The binder covered a mostly helical surface on the C-terminal domain of a TetR family transcriptional regulator from Streptomyces. Aliphatic and aromatic side chains made up much of this surface, with charged residues around its edges. Every structure and every effect on binding described here came from computation, not experiment.

Target sequence: MQADDPVEAIDAFFALWRDRLVESGFRSGCPIVAVAVETNDEAPQLARSAATVFARWQEALAALFVRHGLPEERGKRLSAFIIAAVEGAVIMCRAEQSTAPLEATATEIHDLLAYTLRDRPGTGHPPQL

Starting minibinder, 63 residues: MSIEEFRELLERERRNARNAASRLEYMVLRDALSIFEETARVIRRNPSLRRAKRAVRDFLARR

Backbone model:
């Protein structure tokens, strides 16, 4: 169904972070990262909560990719990669006071997904009409 | 952004969650609100977080 297009969904995922960075004047990055890293060891319950959130996000992305033909293990790896990429890019945007790192990352991820999901590695079959 | 403004955004995103893109956006915003509220409670109950922040600063100053 067009409503579940994974390339469009990931583009929107990156746009979400871009919009939040601009709206905050680059003062805030990802709140999950801020909790996991910047509150340090004195609040380990927050670190566990952050890890649970990242796991949930990875699961949601993987489910989306698996629904579109990726093998489960490839979907899991791609999901972890995308989340790591967006979080790293958000950190760079804050340091640079610019959306450019996020835009560059989003472009590369878009191209990767468009290629990967059209070829559907792991199935080896063209889509049935 | 205030908590109230964020809750209003979250309600709008919940109503609009009709495709994969909007479902992912709602998920992110919901979890961000949840962890923000948990963090606020921890800071209020545990002022030592300010000391942890100073420790990070001290580490960075050892260059």
């Amino acid at each position: 169904m067009q409503a579940d297009d994974p390339v469009e969904a990931i583009d929107a995922f990156f746009a979400l972070w871009r919009d939040r960075l601009v709206e905050s004047g680059f003062r805030s990055g990802c709140p999950i990262v801020a909790v996991a890293v910047e509150t340090n060891d004195e609040a380990p319950q927050l670190a566990r909560s952050a890890a649970t959130v990242f796991a949930r996000w990875q699961e949601a992305l993987a489910a989306l990719f698996v629904r579109h033909g990726l093998p489960e293990e490839r979907g899991k790896r791609l999901s972890a990669f995308i989340i790591a990429a967006v979080e790293g890019a958000v950190i760079m945007c804050r340091a640079e006071q610019s959306t450019a790192p996020l835009e560059a990352t989003a472009t590369e991820i878009h191209d990767l997904l468009a290629y990967t999901l059209r070829d559907r590695p792991g199935t080896g079959h063209p889509p049935q009409l | 952004m205030s908590i109230e403004e964020f809750r209003e955004l979250l309600e709008r995103e919940r109503r609009n969650a009709r495709n994969a893109a909007s479902r992912l956006e709602y998920m992110v915003l919901r979890d961000a609100l949840s962890i923000f509220e948990e963090t606020a409670r921890v800071i209020r109950r545990n002022p030592s977080l300010r000391r942890a922040k100073r420790a990070v600063r001290d580490f960075l100053a050892r260059r």

At the start, the binder's second helix lay along the target, reaching from target Ala3 and Asp4, past Leu16 and Trp57, to Leu46. Each step applied one or more mutations to the working design, the best one so far, and was judged against it.

The first step combined A21G and L24Y, and its predicted effect on binding was unfavorable. Binder Leu24 had rested against target Ala9 and Leu61. The larger tyrosine kept Ala9 but met Ala60 and Leu64 in place of Leu61, while Gly21 gave up alanine's faint contacts with target Ala9 and Ala12. The binder shifted and lost its backbone hydrogen bond to target Ala3. Either a poorly fitting ring or a helix loosened by glycine could have been responsible.

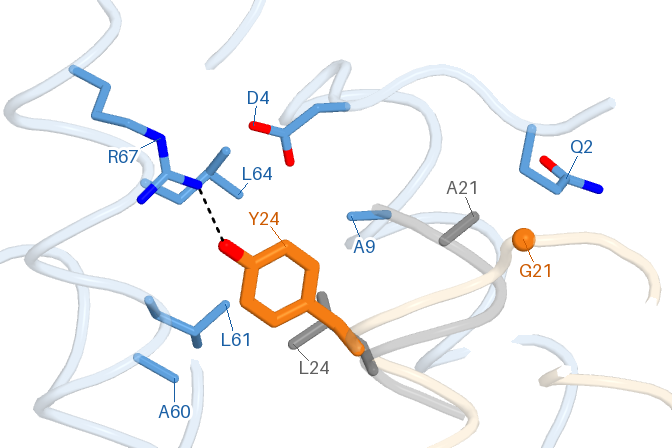
L24Y and A21G near target Ala9, Ala60, Leu61 and Leu64, with old side chains in gray, new ones in orange and target residues in blue. Each close-up shows one of several predicted models, with close polar atoms joined by dashes; the discussion ignores those that don't recur across predictions.

For E25V, the computed change in binding was essentially nil. Binder Glu25 had lain against target Leu16, whereas the shorter valine only grazed Leu16 and Ala12, and the contacts with target Ala3 disappeared. The glutamate's charge seemed dispensable beside these nonpolar residues, but the mutation was not kept.

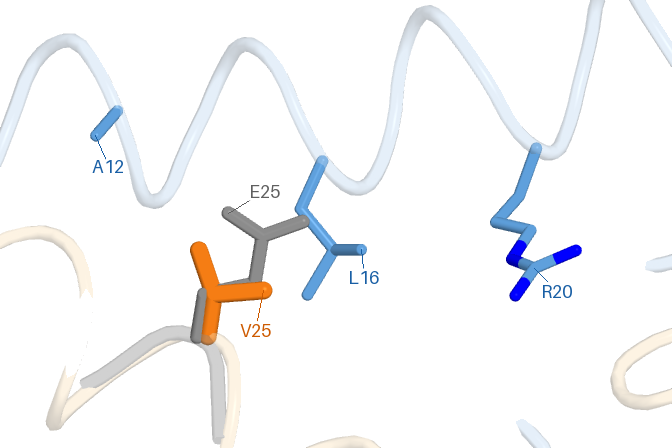
E25V beside target Ala12, Leu16 and Arg20.

L9M, D31E and E38D together were predicted to be severely detrimental to binding. No reliable bound arrangement emerged, so only the old contacts could be examined. Binder Leu9, in the first helix, had no stable contact. Binder Asp31 had formed a salt bridge with target Arg56 and a hydrogen bond to Trp57, and binder Glu38 a hydrogen bond to target Ser49. Both acidic replacements preserved charge but changed length by one methylene, which can misplace a carboxylate. That was a plausible cause, though no mutation was tested separately.

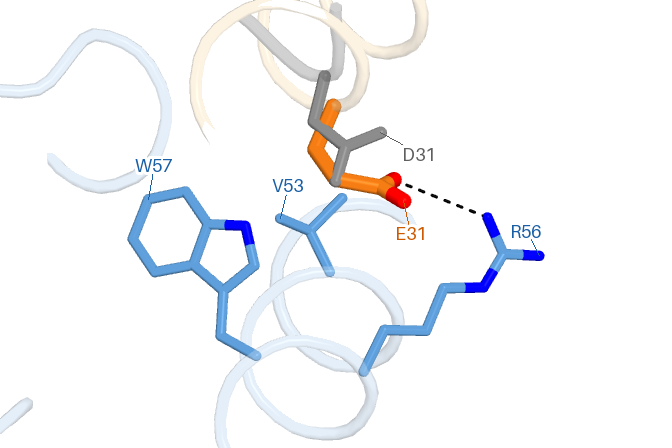
D31E at the site of target Val53, Arg56 and Trp57.

According to the model, R23Q left the interface about as strong as before. Binder Arg23 had formed a salt bridge with target Asp4, and the neutral glutamine found no lasting partner. The bridge probably contributed little, as is common where water competes for both charges. The working design kept its arginine.

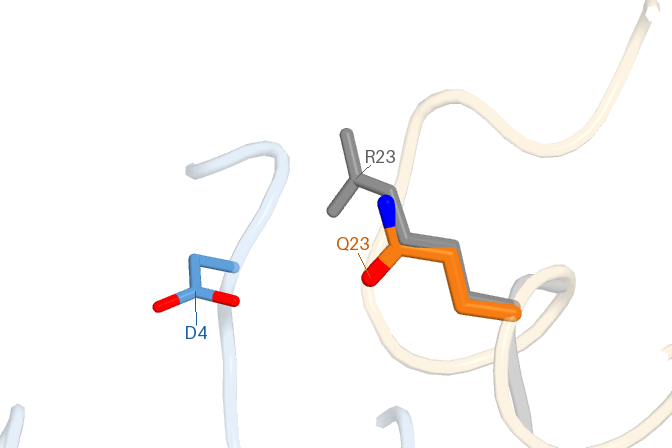
R23Q next to target Asp4.

With E25V and A52L together, predicted affinity was gained, and the pair entered the working design. Val25 again only brushed target Ala12 and Leu16. In the binder's third helix, Ala52 had made no persistent contact, but leucine reached target Glu38, whose side chain has a nonpolar stem. Binder Asn46 and Leu49 also engaged target Glu42. Since E25V alone had been neutral, the gain most likely came from Leu52 extending the contact surface.

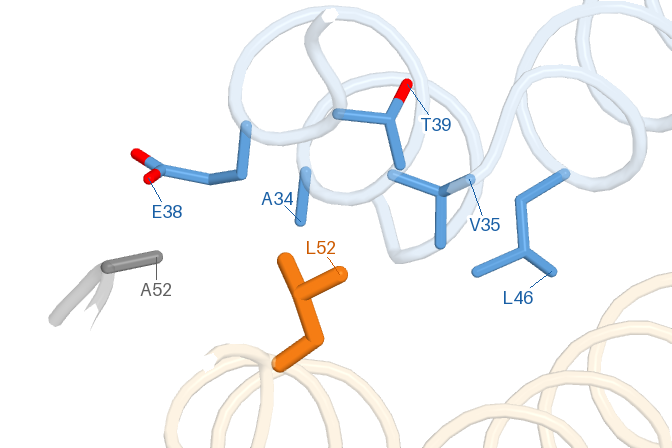
A52L near target Val35, Glu38 and Thr39, with the old binder superimposed on the new pose.

The next step, A20V with V56A, had an unfavorable computed effect on binding. At binder position 20, valine kept target Asp4 and Leu64 and added Ala9, but the backbone hydrogen bond to Ala3 was gone. At binder position 56, alanine hardly reached target Pro31, which valine had covered. A branched residue at a close approach and thinner packing over the proline were both possible costs.

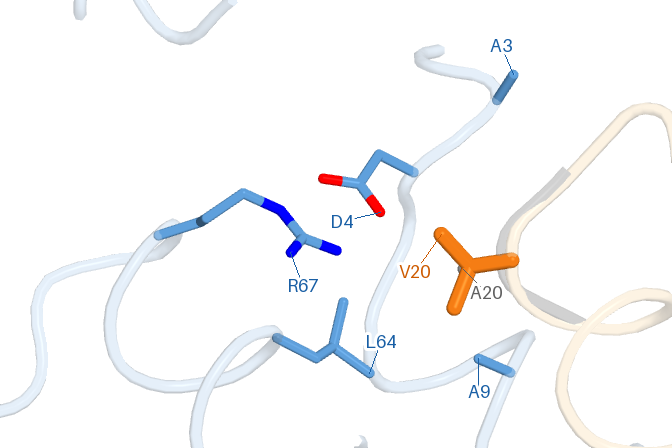
A20V among target Ala3, Asp4, Ala9 and Leu64.

For A21L with L49H, the prediction was a large decrease in binding. Binder Leu21 added target Ala12 to alanine's contact with Ala9, and binder His49 sat against target Glu42 as leucine had. Farther along, however, binder Val28 came away from target Leu16 and Trp17. The bulkier Leu21 may have propped the helix off this hydrophobic patch, although a role for His49 could not be excluded.

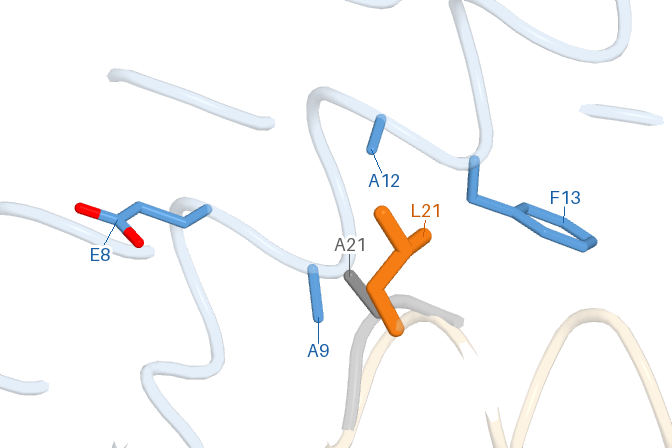
A21L facing target Glu8, Ala9, Ala12 and Phe13.

Relative to the working design, L29V, E38L and R62V were expected to harm binding. Binder Val29 scarcely reached target Leu16, where leucine had made firm contact. Binder Leu38 lay against target Gln45 and Leu46 but could not replace glutamate's hydrogen bond to Ser49. Binder Val62 lost arginine's salt bridge with target Glu23. Each mutation gave something up, so the loss could not be assigned to one.

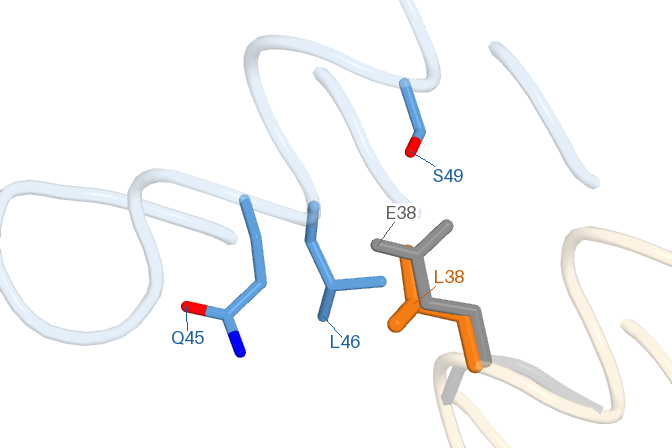
E38L beside target Gln45, Leu46 and Ser49.

The model indicated that R62D alone weakened the interface. Binder Arg62, in the C-terminal tail, had paired with target Glu23 while lying near the like-charged Arg20. Aspartate engaged neither, and binder Phe59 lost its backbone hydrogen bond to Arg20. The arginine had apparently helped hold the tail against the target despite the nearby positive charge.

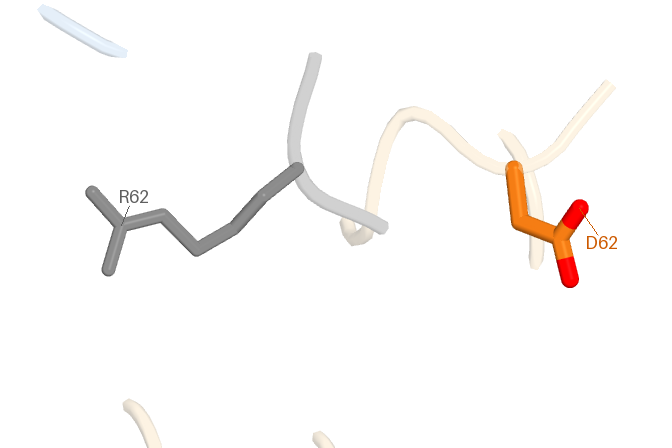
R62D, with the old binder superimposed on the new pose and no target residue near enough to be drawn.

As a result of S48P, predicted affinity was lost. Binder Ser48, in the loop between the second and third helices, had hydrogen-bonded to target Glu42. Proline, which has no hydroxyl or backbone NH to donate, made only glancing contact, and binder Asn46 also let go of Glu42. The missing donor or a stiffer loop could have accounted for the decline.

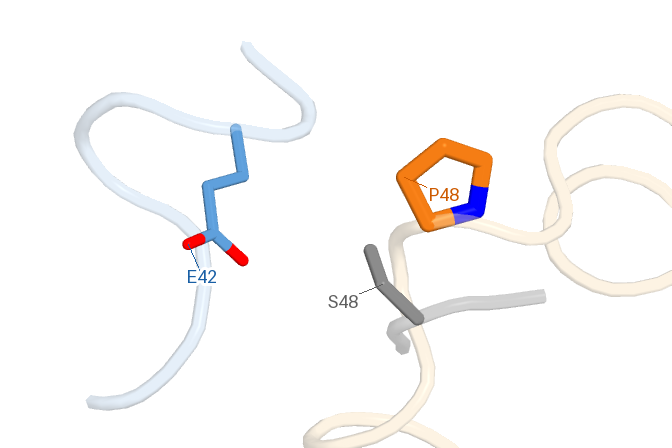
S48P next to target Glu42.

The modelled effect of R62S on binding was unfavorable. Binder Ser62 touched target Arg20 and hydrogen-bonded to it, but the salt bridge with Glu23 was lost, as was the backbone hydrogen bond from binder Leu60 to Arg20. Together with the valine and aspartate results, this suggested that a long, basic side chain suited this tail better than a short one.

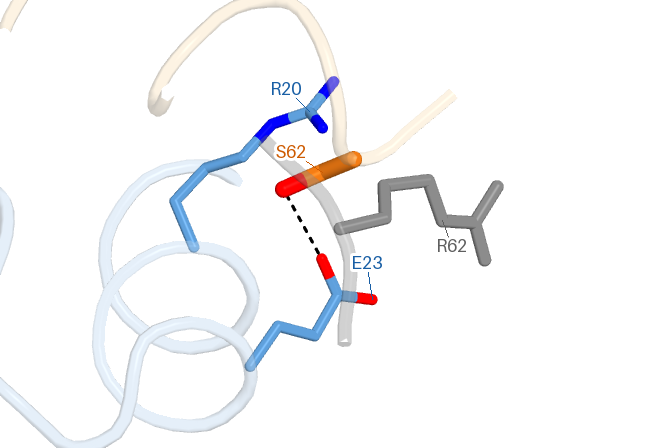
R62S near target Arg20 and Glu23.

With A32I, L60H and R63Q, the computed binding showed no real change, and the set was not adopted. Binder Ala32 had only skimmed target Pro31, whereas isoleucine packed against both Pro31 and Trp17. In the tail, His60 lost the backbone hydrogen bond to target Arg20, Gln63 lost a faint contact with Glu23, and Arg62 lost its salt bridge. Better packing at position 32 may have been offset by a looser tail.

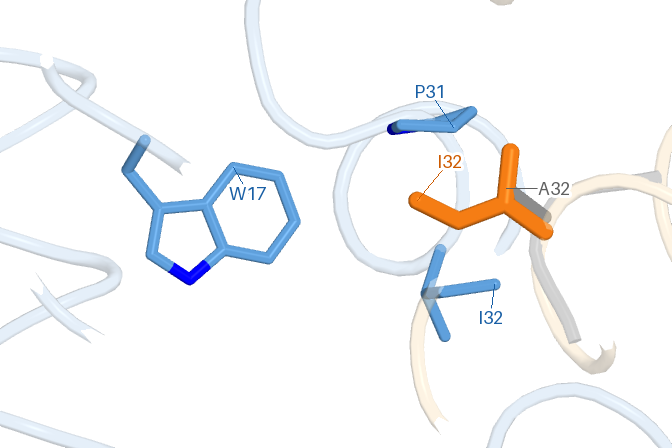
A32I facing target Trp17, Pro31 and Ile32.

R51V was predicted to be detrimental to binding. Binder Arg51, in the third helix, had formed a salt bridge with target Glu38, and valine made no lasting contact. Backbone hydrogen bonds from the tail to target Arg20 also vanished, suggesting that the bridge helped position this whole end of the binder.

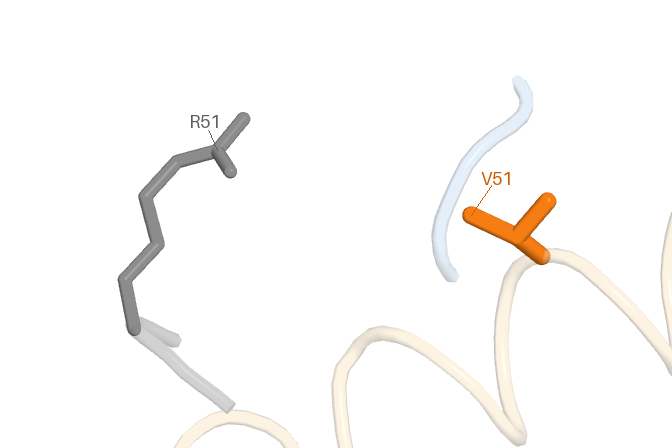
R51V, with the old binder superimposed on the new pose and no target residue within drawing range.

In the model, N46E with R51E weakened the interface. Binder Asn46 had hydrogen-bonded to the backbone of target Glu42, and Arg51 had paired with target Glu38, but neither new glutamate held a contact. Both brought negative charge toward an acidic patch. Given the R51V result, losing the arginine may have been enough.

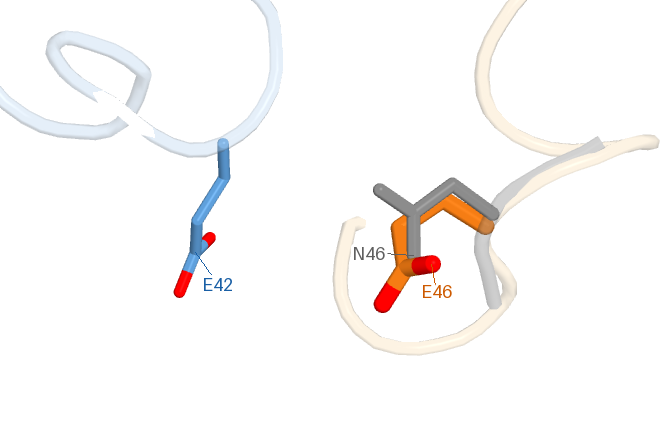
N46E near target Glu42.

Predicted affinity rose as a result of A32M, which joined the working design. Where alanine had hardly touched target Pro31, binder Met32 packed against Trp17, Pro31 and Trp57. Its long, flexible side chain evidently filled space by the two tryptophans, including Trp57, which isoleucine had not reached. The hydrogen bond from binder Asn46 was lost here too, so it was apparently not essential.

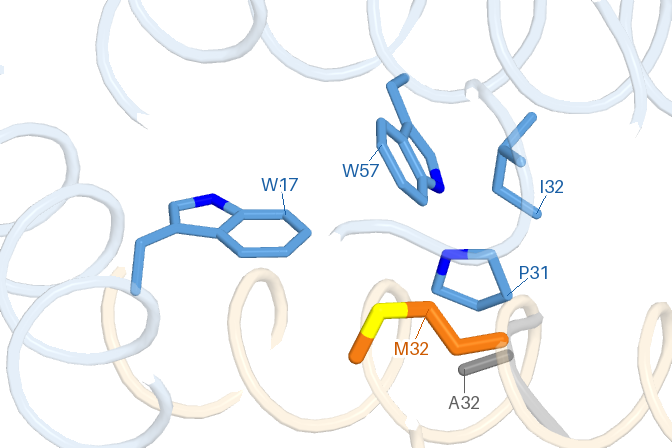
A32M among target Trp17, Pro31, Ile32 and Trp57.

L24I, L29K and I35Y together had a favorable predicted effect on binding and were carried forward. Binder Tyr35 kept isoleucine's contacts with target Pro31, Ile32, Val35 and Ser49, added Leu46 and Ala50, and hydrogen-bonded to the backbone of Leu46. Binder Ile24 retained target Leu61 but gave up Ala9 and Phe13, while binder Lys29 lay against target Leu16 as leucine had, presumably through its methylene groups. The contacts pointed to tyrosine as the likeliest contributor, but no variant isolated it.

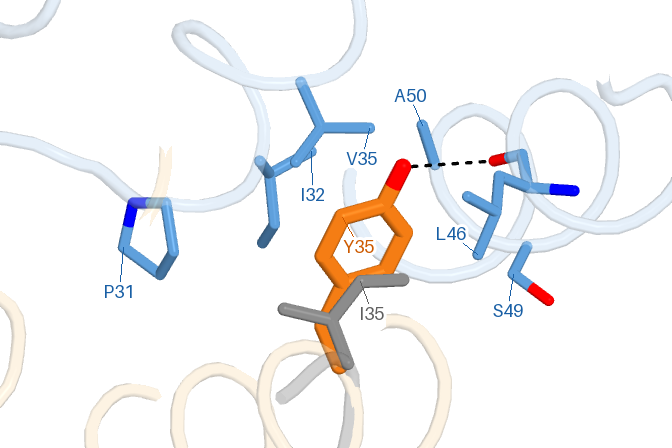
I35Y surrounded by target Pro31, Ile32, Val35, Leu46, Ser49 and Ala50.

That design was the best overall. It carried L24I, E25V, L29K, A32M, I35Y and A52L, had a confidently modelled interface, and was predicted to bind far better than the starting design.

Final sequence: MSIEEFRELLERERRNARNAASRIVYMVKRDMLSYFEETARVIRRNPSLRRLKRAVRDFLARR

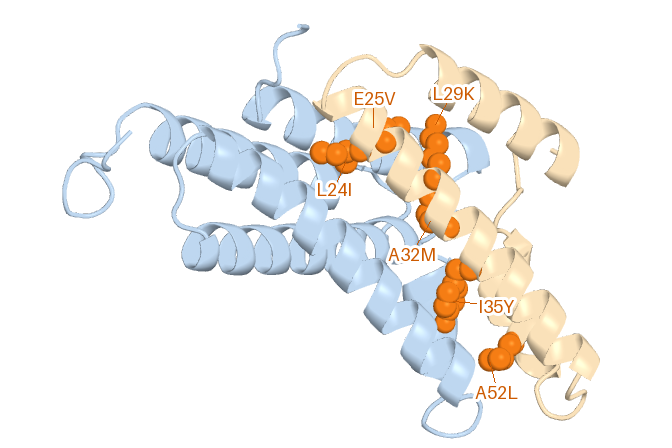
The final complex, with the target in pale blue, the binder in pale orange and the side chains that differ from the start as orange spheres.

The predictions favored a binder that filled the target's hydrophobic center, with Val28 and a long nonpolar Met32 against target Trp17 and Trp57, and Tyr35 spanning target Pro31 to Leu46. The third helix contributed through Leu52 against target Glu38, Val56 over Pro31, and Arg51 at the acidic patch of Glu38 and Glu42. Among the other polar positions, the predictions favored keeping binder Ser48 and Arg62, while binder Arg23 and Glu25 were replaceable. With less certainty, because the mutations came in groups, they favored alanine at binder positions 20 and 21, an aliphatic residue at 24, and the original lengths of binder Asp31 and Glu38. The changes to avoid, by these predictions, were proline at binder position 48, short or acidic residues at 51 and 62, and probably extra bulk where the second helix passed close to target Ala9.